Swapping residues in a nanobody against a biotin/lipoyl-binding carrier protein

A lysine flanked by two methionines is the landmark of this site on the target, a biotin/lipoyl-binding carrier protein from Saccharopolyspora sp. HNM0983. Around it, the surface mixes hydrophobic side chains with acidic ones.

Target sequence, possibly a single domain of the protein: MAEEIRAEMVANVMSVSVTAGDRVGDGDALVLLESMKMEIPVLSEVSGTVAQVGVQAGDVVQEGDLIATVE

Starting binder, a nanobody (VHH): QVQLVESGGGSVQAGGSLRLSCAASGSSISNYVMAWFRQAPGKGREGVAVIGRVPVYLDAVKGRFTISQDNAKNTLYLQMNSLKPEDTAMYYCAASSSARGRYIVIPEGQADYWGQGTQVTVSS

Residues are numbered sequentially along each chain, without an antibody scheme. The binder's CDR2 loop lies along target Lys37 and the strand that follows it, while its CDR3 loop reaches target Glu8 and Met9. Every structure and binding outcome here is a prediction, untested by experiment. Each trial makes one or more swaps in the template, meaning the best design so far.

Trial 1. Q: Binder Arg53 forms a salt bridge with target Asp26, Tyr103 lies among target residues including Met9, Leu33 and Ile40, and Val105 touches target Met9, Met36 and Ile40. What do Arg53Trp, Tyr103Phe and Val105Thr do together? A: Computed binding goes down, and the variant cannot be placed reliably. Losing the charge, losing the tyrosine's hydrogen bond to the target Glu8 backbone, or putting a hydroxyl among hydrophobic residues could each contribute.

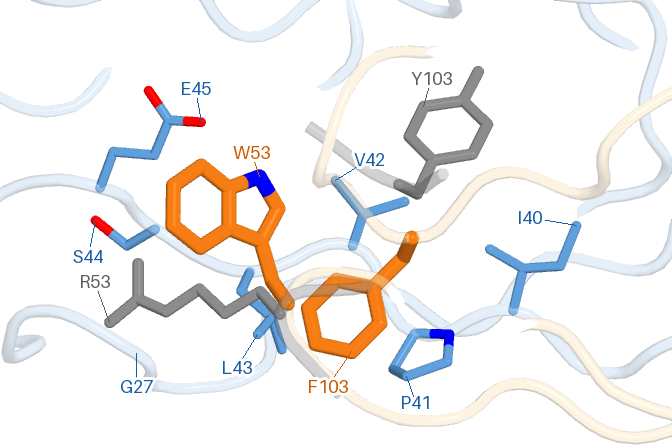
Tyr103Phe and Arg53Trp laid onto the template's pose near target Ile40, Val42 and Leu43, with old side chains gray, new ones orange and target residues blue. In every panel, a dashed line is a polar contact in that particular model; a bond that most other predictions lack is treated as absent in the text.

Trial 2. Q: Binder Asp59 in CDR2 hydrogen-bonds to the backbones of target Lys37 and Glu39, close to the acidic groups of target Glu34 and Glu39. How does Asp59Asn fare? A: It is predicted to bind more tightly and becomes the template. Asn59 keeps the backbone pairing with Lys37 and adds a hydrogen bond to that residue's backbone. Relief of charge repulsion probably outweighs the loss of the Glu39 bond and of some packing by binder Val54 and Val56.

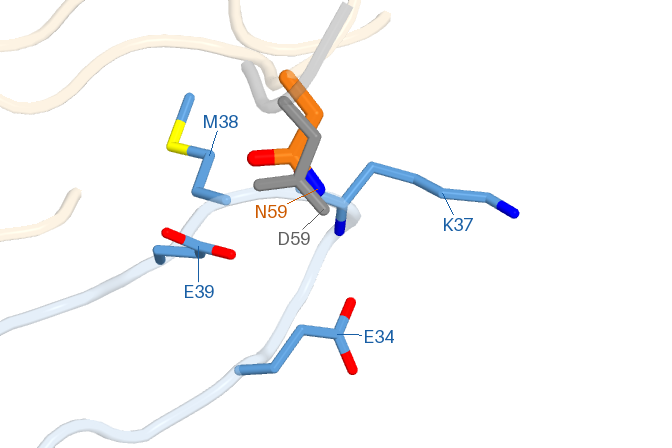
Asp59Asn beside target Glu34, Lys37, Met38 and Glu39.

Trial 3. Q: Binder Arg53 pairs with target Asp26, Val54 grazes target Pro41 and Leu43, and Val105 rests on target Met9, Met36 and Ile40. What follows from Arg53Lys, Val54Ile and Val105Thr? A: The variant is predicted to bind more weakly, with no dependable pose. Val105Thr also appears in trial 1, which casts suspicion on a polar group in this hydrophobic patch, but neither trial isolates it.

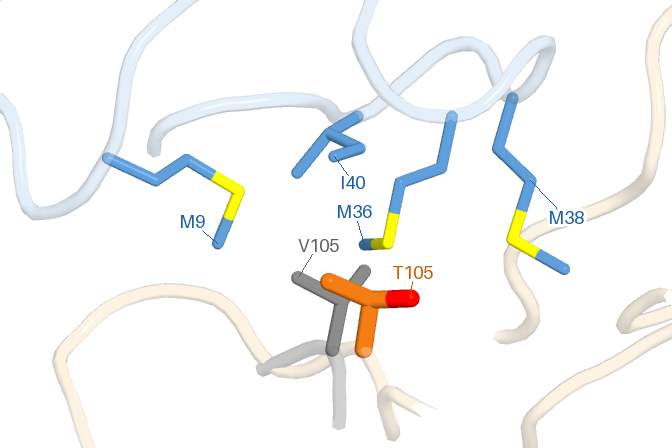
Val105Thr with target Met9, Met36, Met38 and Ile40.

Trial 4. Q: In CDR3, Arg100 and Gly101 skim target Glu8, while Arg102 forms salt bridges with target Glu3 and Glu45 and lies against Ile5, Val42 and Leu43. What comes of Arg100Asn, Gly101Asn and Arg102Pro? A: Computed binding stays about level, so the template is kept. Pro102 touches only Glu45, Asn101 still skims Glu8, and Asn100 has no lasting contact. The arginine's salt bridges seem dispensable, perhaps because water competes well for exposed charges.

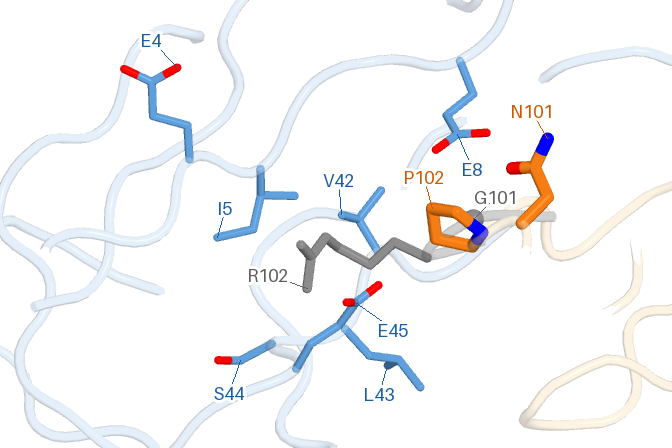
Arg102Pro and Gly101Asn near target Ile5, Glu8 and Glu45.

Trial 5. Q: Binder Leu58 in CDR2 leans against target Lys37. What is the effect of Leu58Gly? A: This lone swap sends computed binding down and leaves the pose uncertain. Leucine probably covers the hydrocarbon stem of the lysine, whereas glycine offers no side chain and may also loosen the loop.

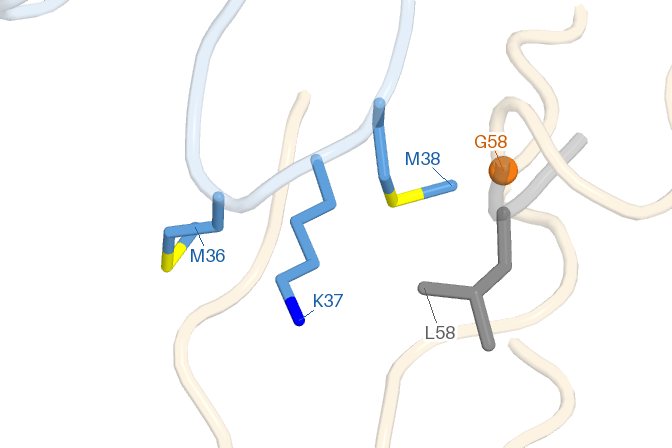
Leu58Gly next to target Met36, Lys37 and Met38.

Trial 6. Q: Binder Tyr57 brushes target Lys37 through Glu39, and Tyr103 nestles among target Ala7, Glu8, Met9, Leu33, Ile40 and Val42. How do Tyr57Met and Tyr103Trp fare? A: Predicted binding hardly moves, and neither swap is kept. Met57 remains peripheral, while Trp103 extends to target Ala11 and Ile67. There appears to be room for a larger ring, but no evident reward.

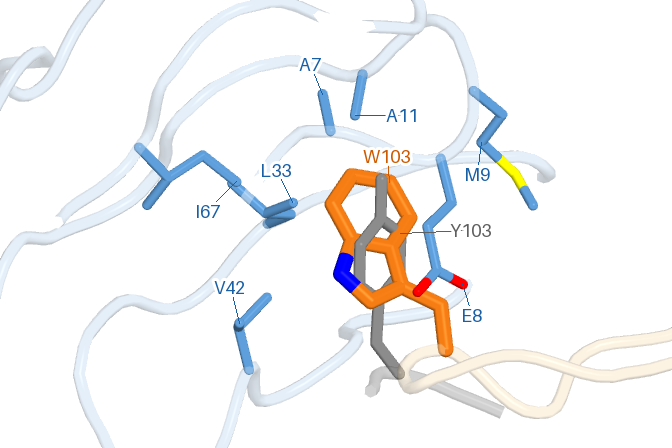
Tyr103Trp among target Met9, Ala11, Leu33, Val42 and Ile67.

Trial 7. Q: The same binder Tyr103 also hydrogen-bonds to the target Glu8 backbone. What does Tyr103Ile do? A: The variant is predicted to bind about as tightly as the template, which stays. Ile103 bonds to Glu8 through its own backbone and touches only Glu8 and Ile40, while binder Val54 regains target Leu43. An aromatic ring seems unnecessary here.

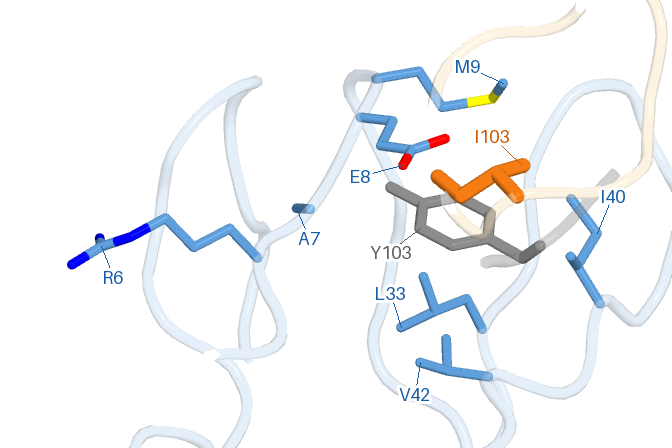
Tyr103Ile with target Glu8, Met9, Leu33 and Ile40.

Trial 8. Q: Binder Gly101 makes only glancing contact with target Glu8 and Glu45. What happens with Gly101Leu? A: Computed binding holds steady, and glycine remains. Leu101 settles against Glu8, and binder Val54 meets target Leu43. A hydrophobic side chain probably gains little from an acidic neighbor.

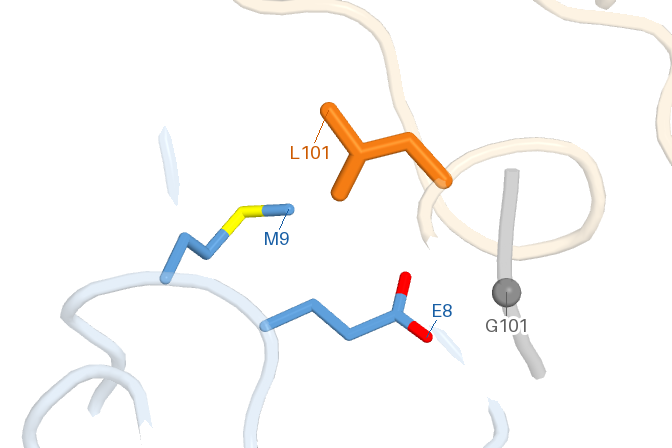
Gly101Leu beside target Glu8 and Met9.

Trial 9. Q: Binder Asn59 bonds to target Lys37, Arg102 pairs with target Glu3 and Glu45, and Val105 covers target Met9, Met36 and Ile40. What results from Asn59Val, Arg102His and Val105Ser? A: Weaker binding is predicted. Val59 keeps the backbone pairing with Lys37 but loses the side-chain bond, His102 hydrogen-bonds to target Glu8 and Glu45 without salt bridges, and Ser105 retains only Met9. Thinner hydrophobic packing at 105 would fit trials 1 and 3, although the other swaps may share the blame.

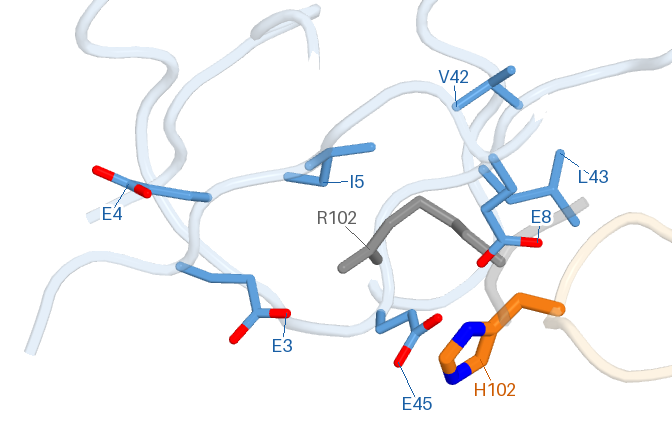
Arg102His near target Glu3, Glu8 and Glu45.

Trial 10. Q: Binder Ile104 in CDR3 has no persistent contact with the target. How does Ile104Tyr turn out? A: Computed binding goes up, and Tyr104 joins the template. It has no persistent contact either, although binder Tyr103 gains a hydrogen bond to the target Arg6 backbone and binder Val54 meets target Leu43. Its own contacts do not explain the gain, which may come through the loop's shape.

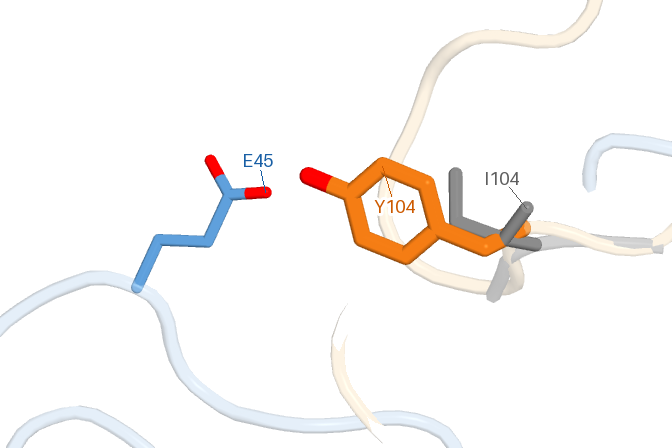
Ile104Tyr with target Glu45.

Trial 11. Q: Binder Leu58 rests on target Lys37, and Pro107 in CDR3 on target Met36. What do Leu58Phe and Pro107Lys bring? A: The variant is predicted to bind far more weakly, and no trustworthy pose emerges. A rigid ring may fit poorly against Lys37, or a charge may be unwelcome beside Met36. The trial cannot separate these possibilities.

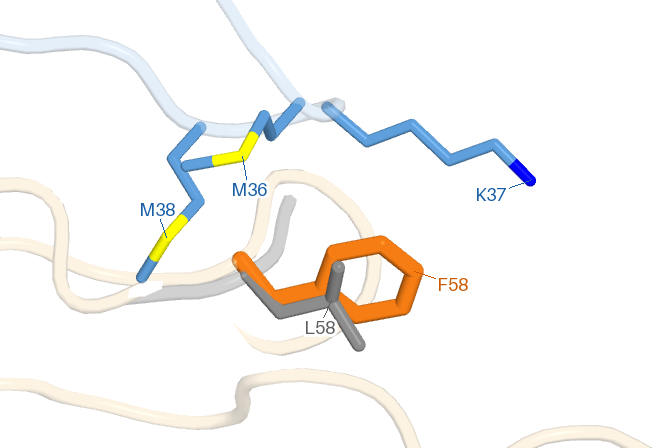
Leu58Phe beside target Met36, Lys37 and Met38.

Trial 12. Q: Binder Tyr57 skirts target Lys37 through Glu39, Ile106 has no stable target partner, and Pro107 touches target Met36. What follows from Tyr57Phe, Ile106Leu and Pro107Ile? A: Tighter binding is predicted, and all three enter the template. Leu106 lies across target Met36 and Met38, Ile107 reaches target Met9, and Phe57 stays marginal. Binder Arg100 gains a salt bridge with target Glu63, as Arg102 loses its bridge to target Glu3. Fuller coverage of the methionines is a plausible reason, though no single swap can take the credit.

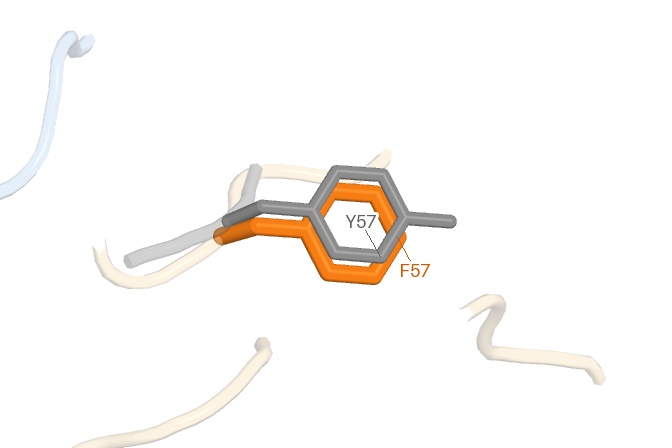
Tyr57Phe, with no target residue near enough to draw.

Trial 13. Q: Binder Val56 sits on target Met38, Ile40 and Pro41, and the backbone of Tyr104 now bonds to target Glu8. What is the effect of Val56Gly with Tyr104Ile? A: Computed binding goes down sharply, and the new contacts cannot be read with confidence. Glycine presumably strips hydrophobic cover from the target strand, while the other swap reverses trial 10, so both may contribute.

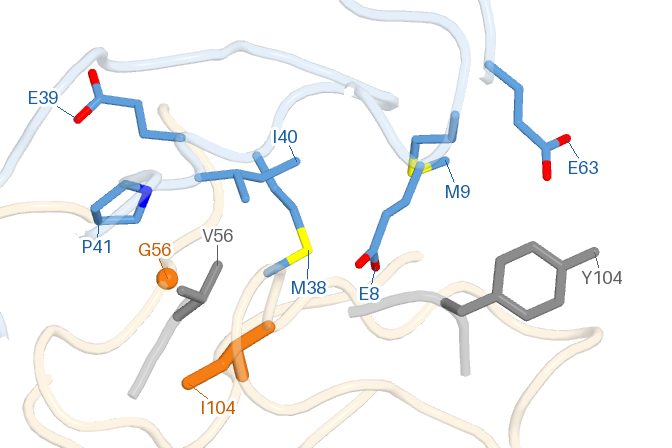
Val56Gly and Tyr104Ile with target Glu8, Met38, Ile40, Pro41 and Glu63.

Trial 14. Q: Binder Val54 touches target Leu43, Asn59 bonds to target Lys37, and Leu106 spans target Met36 and Met38. How do Val54Tyr, Asn59Asp and Leu106Ile fare? A: Much weaker binding is predicted, without a settled pose. Aspartate probably restores the repulsion removed in trial 2. Bulk at 54 or altered branching at 106 could add to the cost.

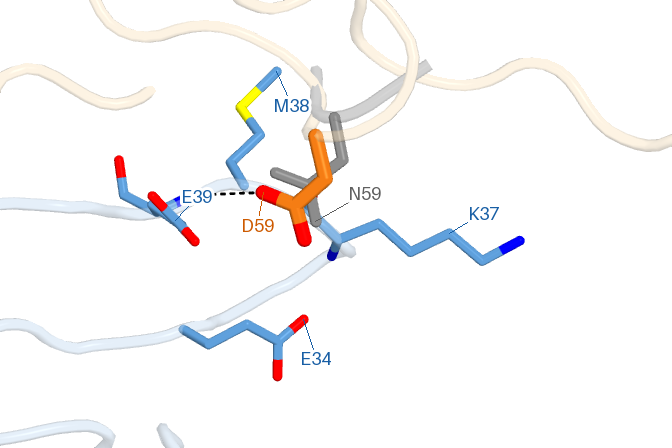
Asn59Asp near target Glu34, Lys37 and Glu39.

Trial 15. Q: Binder Asn59 contacts target Lys37 and Met38, Gly101 grazes target Glu8, and Ile107 meets target Met9. What comes of Asn59His, Gly101Trp and Ile107Val? A: There is little change in computed binding, and the template stands. His59 keeps only the backbone pairing with Lys37, Trp101 lies on target Glu8 and Glu63, and Val107 still meets Met9. Binder Arg100 loses its bridge to Glu63, so gains and losses may cancel.

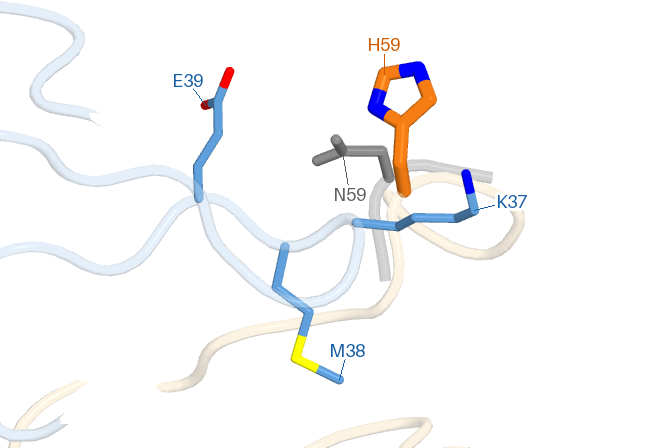
Asn59His beside target Lys37, Met38 and Glu39.

Trial 16. Q: Binder Gly101 sits at the fringe of target Glu8. What does Gly101Ala do alone? A: Predicted binding is essentially unchanged, and the swap is left behind. Ala101 finds no regular partner, and binder Tyr103 stops packing against Glu8. As in trials 4, 8 and 15, position 101 seems tolerant of different side chains.

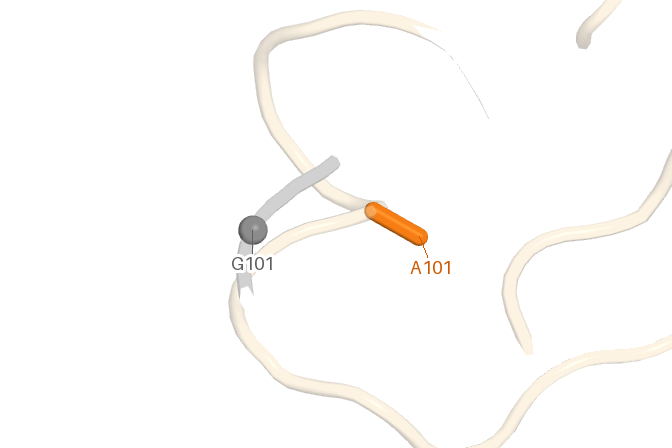
Gly101Ala, with the old binder laid onto the new pose and no target residue close enough to show.

Trial 17. Q: Binder Arg100 and Arg102 form salt bridges with target Glu63 and Glu45, respectively. What results from Arg100Lys and Arg102Tyr? A: Computed binding goes up, making this the template. Both bridges vanish: Lys100 merely brushes target Glu8, and Tyr102 keeps just the backbone hydrogen bond that arginine also makes to Glu8. The contacts offer no explanation for the gain.

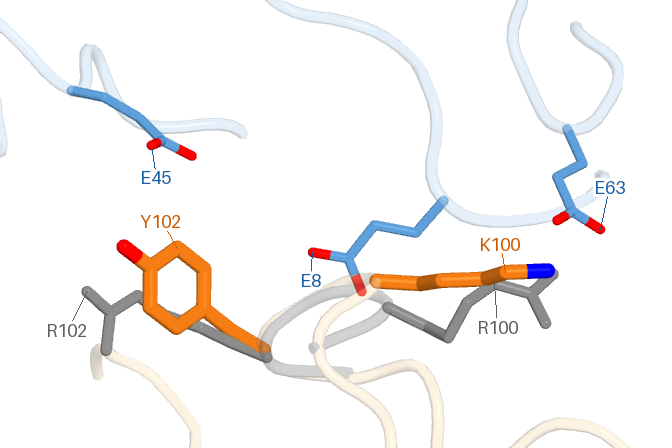
Arg102Tyr and Arg100Lys with target Glu8, Glu45 and Glu63.

Trial 18. Q: Binder Tyr102 bonds to target Glu8 through its backbone. What happens with Tyr102Arg, leaving Lys100 in place? A: The variant is predicted to bind more weakly. Arg102 makes the same bond without recovering a salt bridge, and binder Asn59 picks up target Met38. This isolates a preference for tyrosine over arginine in this setting, possibly through loop conformation, since the contacts do not account for it.

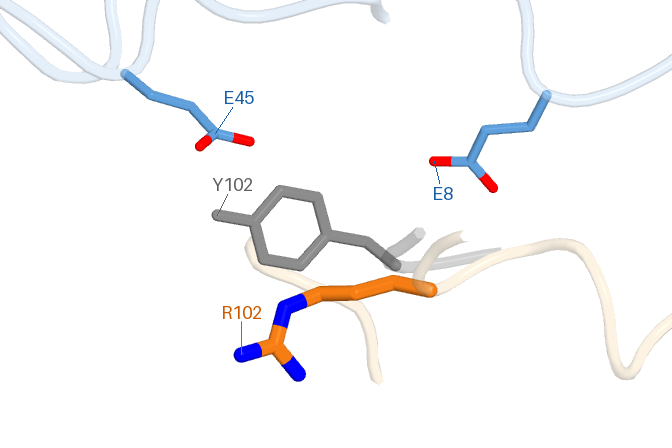
Tyr102Arg near target Glu8 and Glu45.

Trial 19. Q: Binder Arg53 engages target Asp26, Leu43 and the Ser44 backbone, Phe57 skims target Lys37 through Glu39, and Tyr102 bonds to target Glu8. What do Arg53Leu, Phe57Gly and Tyr102Asn do? A: Computed binding goes down steeply, leaving no credible pose. Leucine cannot replace arginine's polar contacts, glycine may slacken CDR2, and the tyrosine favored in trial 18 is gone. Their separate shares are unknown.

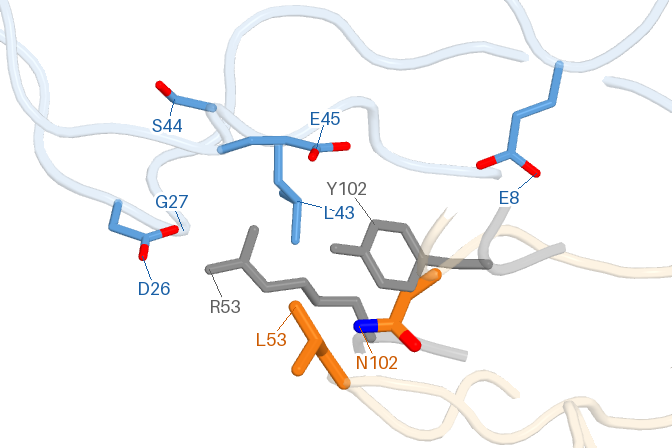
Arg53Leu and Tyr102Asn laid onto the template's pose near target Glu8, Asp26, Leu43 and Ser44.

The best design overall comes from trial 17 and carries Tyr57Phe, Asp59Asn, Arg100Lys, Arg102Tyr, Ile104Tyr, Ile106Leu and Pro107Ile. It is predicted to bind far more tightly than the start, with moderate confidence in the modelled interface.

Final sequence: QVQLVESGGGSVQAGGSLRLSCAASGSSISNYVMAWFRQAPGKGREGVAVIGRVPVFLNAVKGRFTISQDNAKNTLYLQMNSLKPEDTAMYYCAASSSAKGYYYVLIEGQADYWGQGTQVTVSS

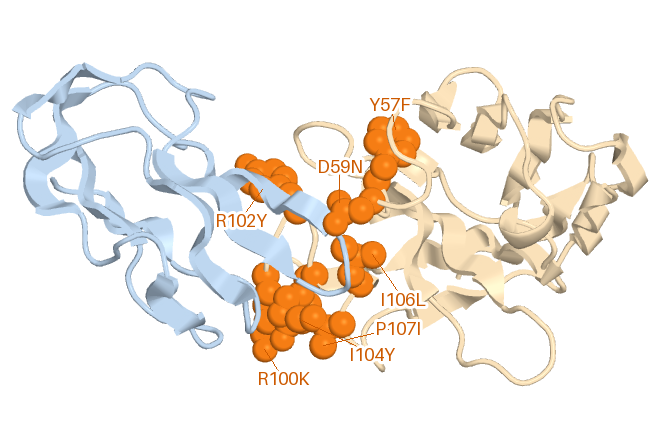
The whole final complex, with the target pale blue, the binder pale orange and side chains that differ from the start as orange spheres.

In CDR2, the predictions favor aliphatic side chains along the target's lysine loop and strand: Leu58 on target Lys37, Val56 on target Met38 and Ile40, and Val54 on target Pro41 and Leu43. Position 59 does best with neutral asparagine, which bonds to the Lys37 backbone. Salt bridges from binder Arg53 to target Asp26 and from framework Lys62 to target Glu39 are present at both start and finish, though neither is tested alone.

In CDR3, the predictions favor hydrophobic residues at 105 to 107, with Leu106 on target Met36 and Met38 and Ile107 on target Met9. The backbone of binder residues 102 to 104 holds target Glu8. Tyrosine is preferred at 102 and at 104, where it finally hydrogen-bonds to target Glu63. Position 103 accepts either aromatic or aliphatic bulk, and 101 is permissive.

The clearest things to avoid in the binder are a negative charge at 59, glycine at 58, and a return to arginine at 102. Combined swaps also argue, less directly, against glycine at 56, polar residues at 105, lysine at 107 and replacing Arg53. Although this target is acidic, the predictions favor covering its hydrophobic patches and bonding through the backbone over pairing every glutamate with a positive charge.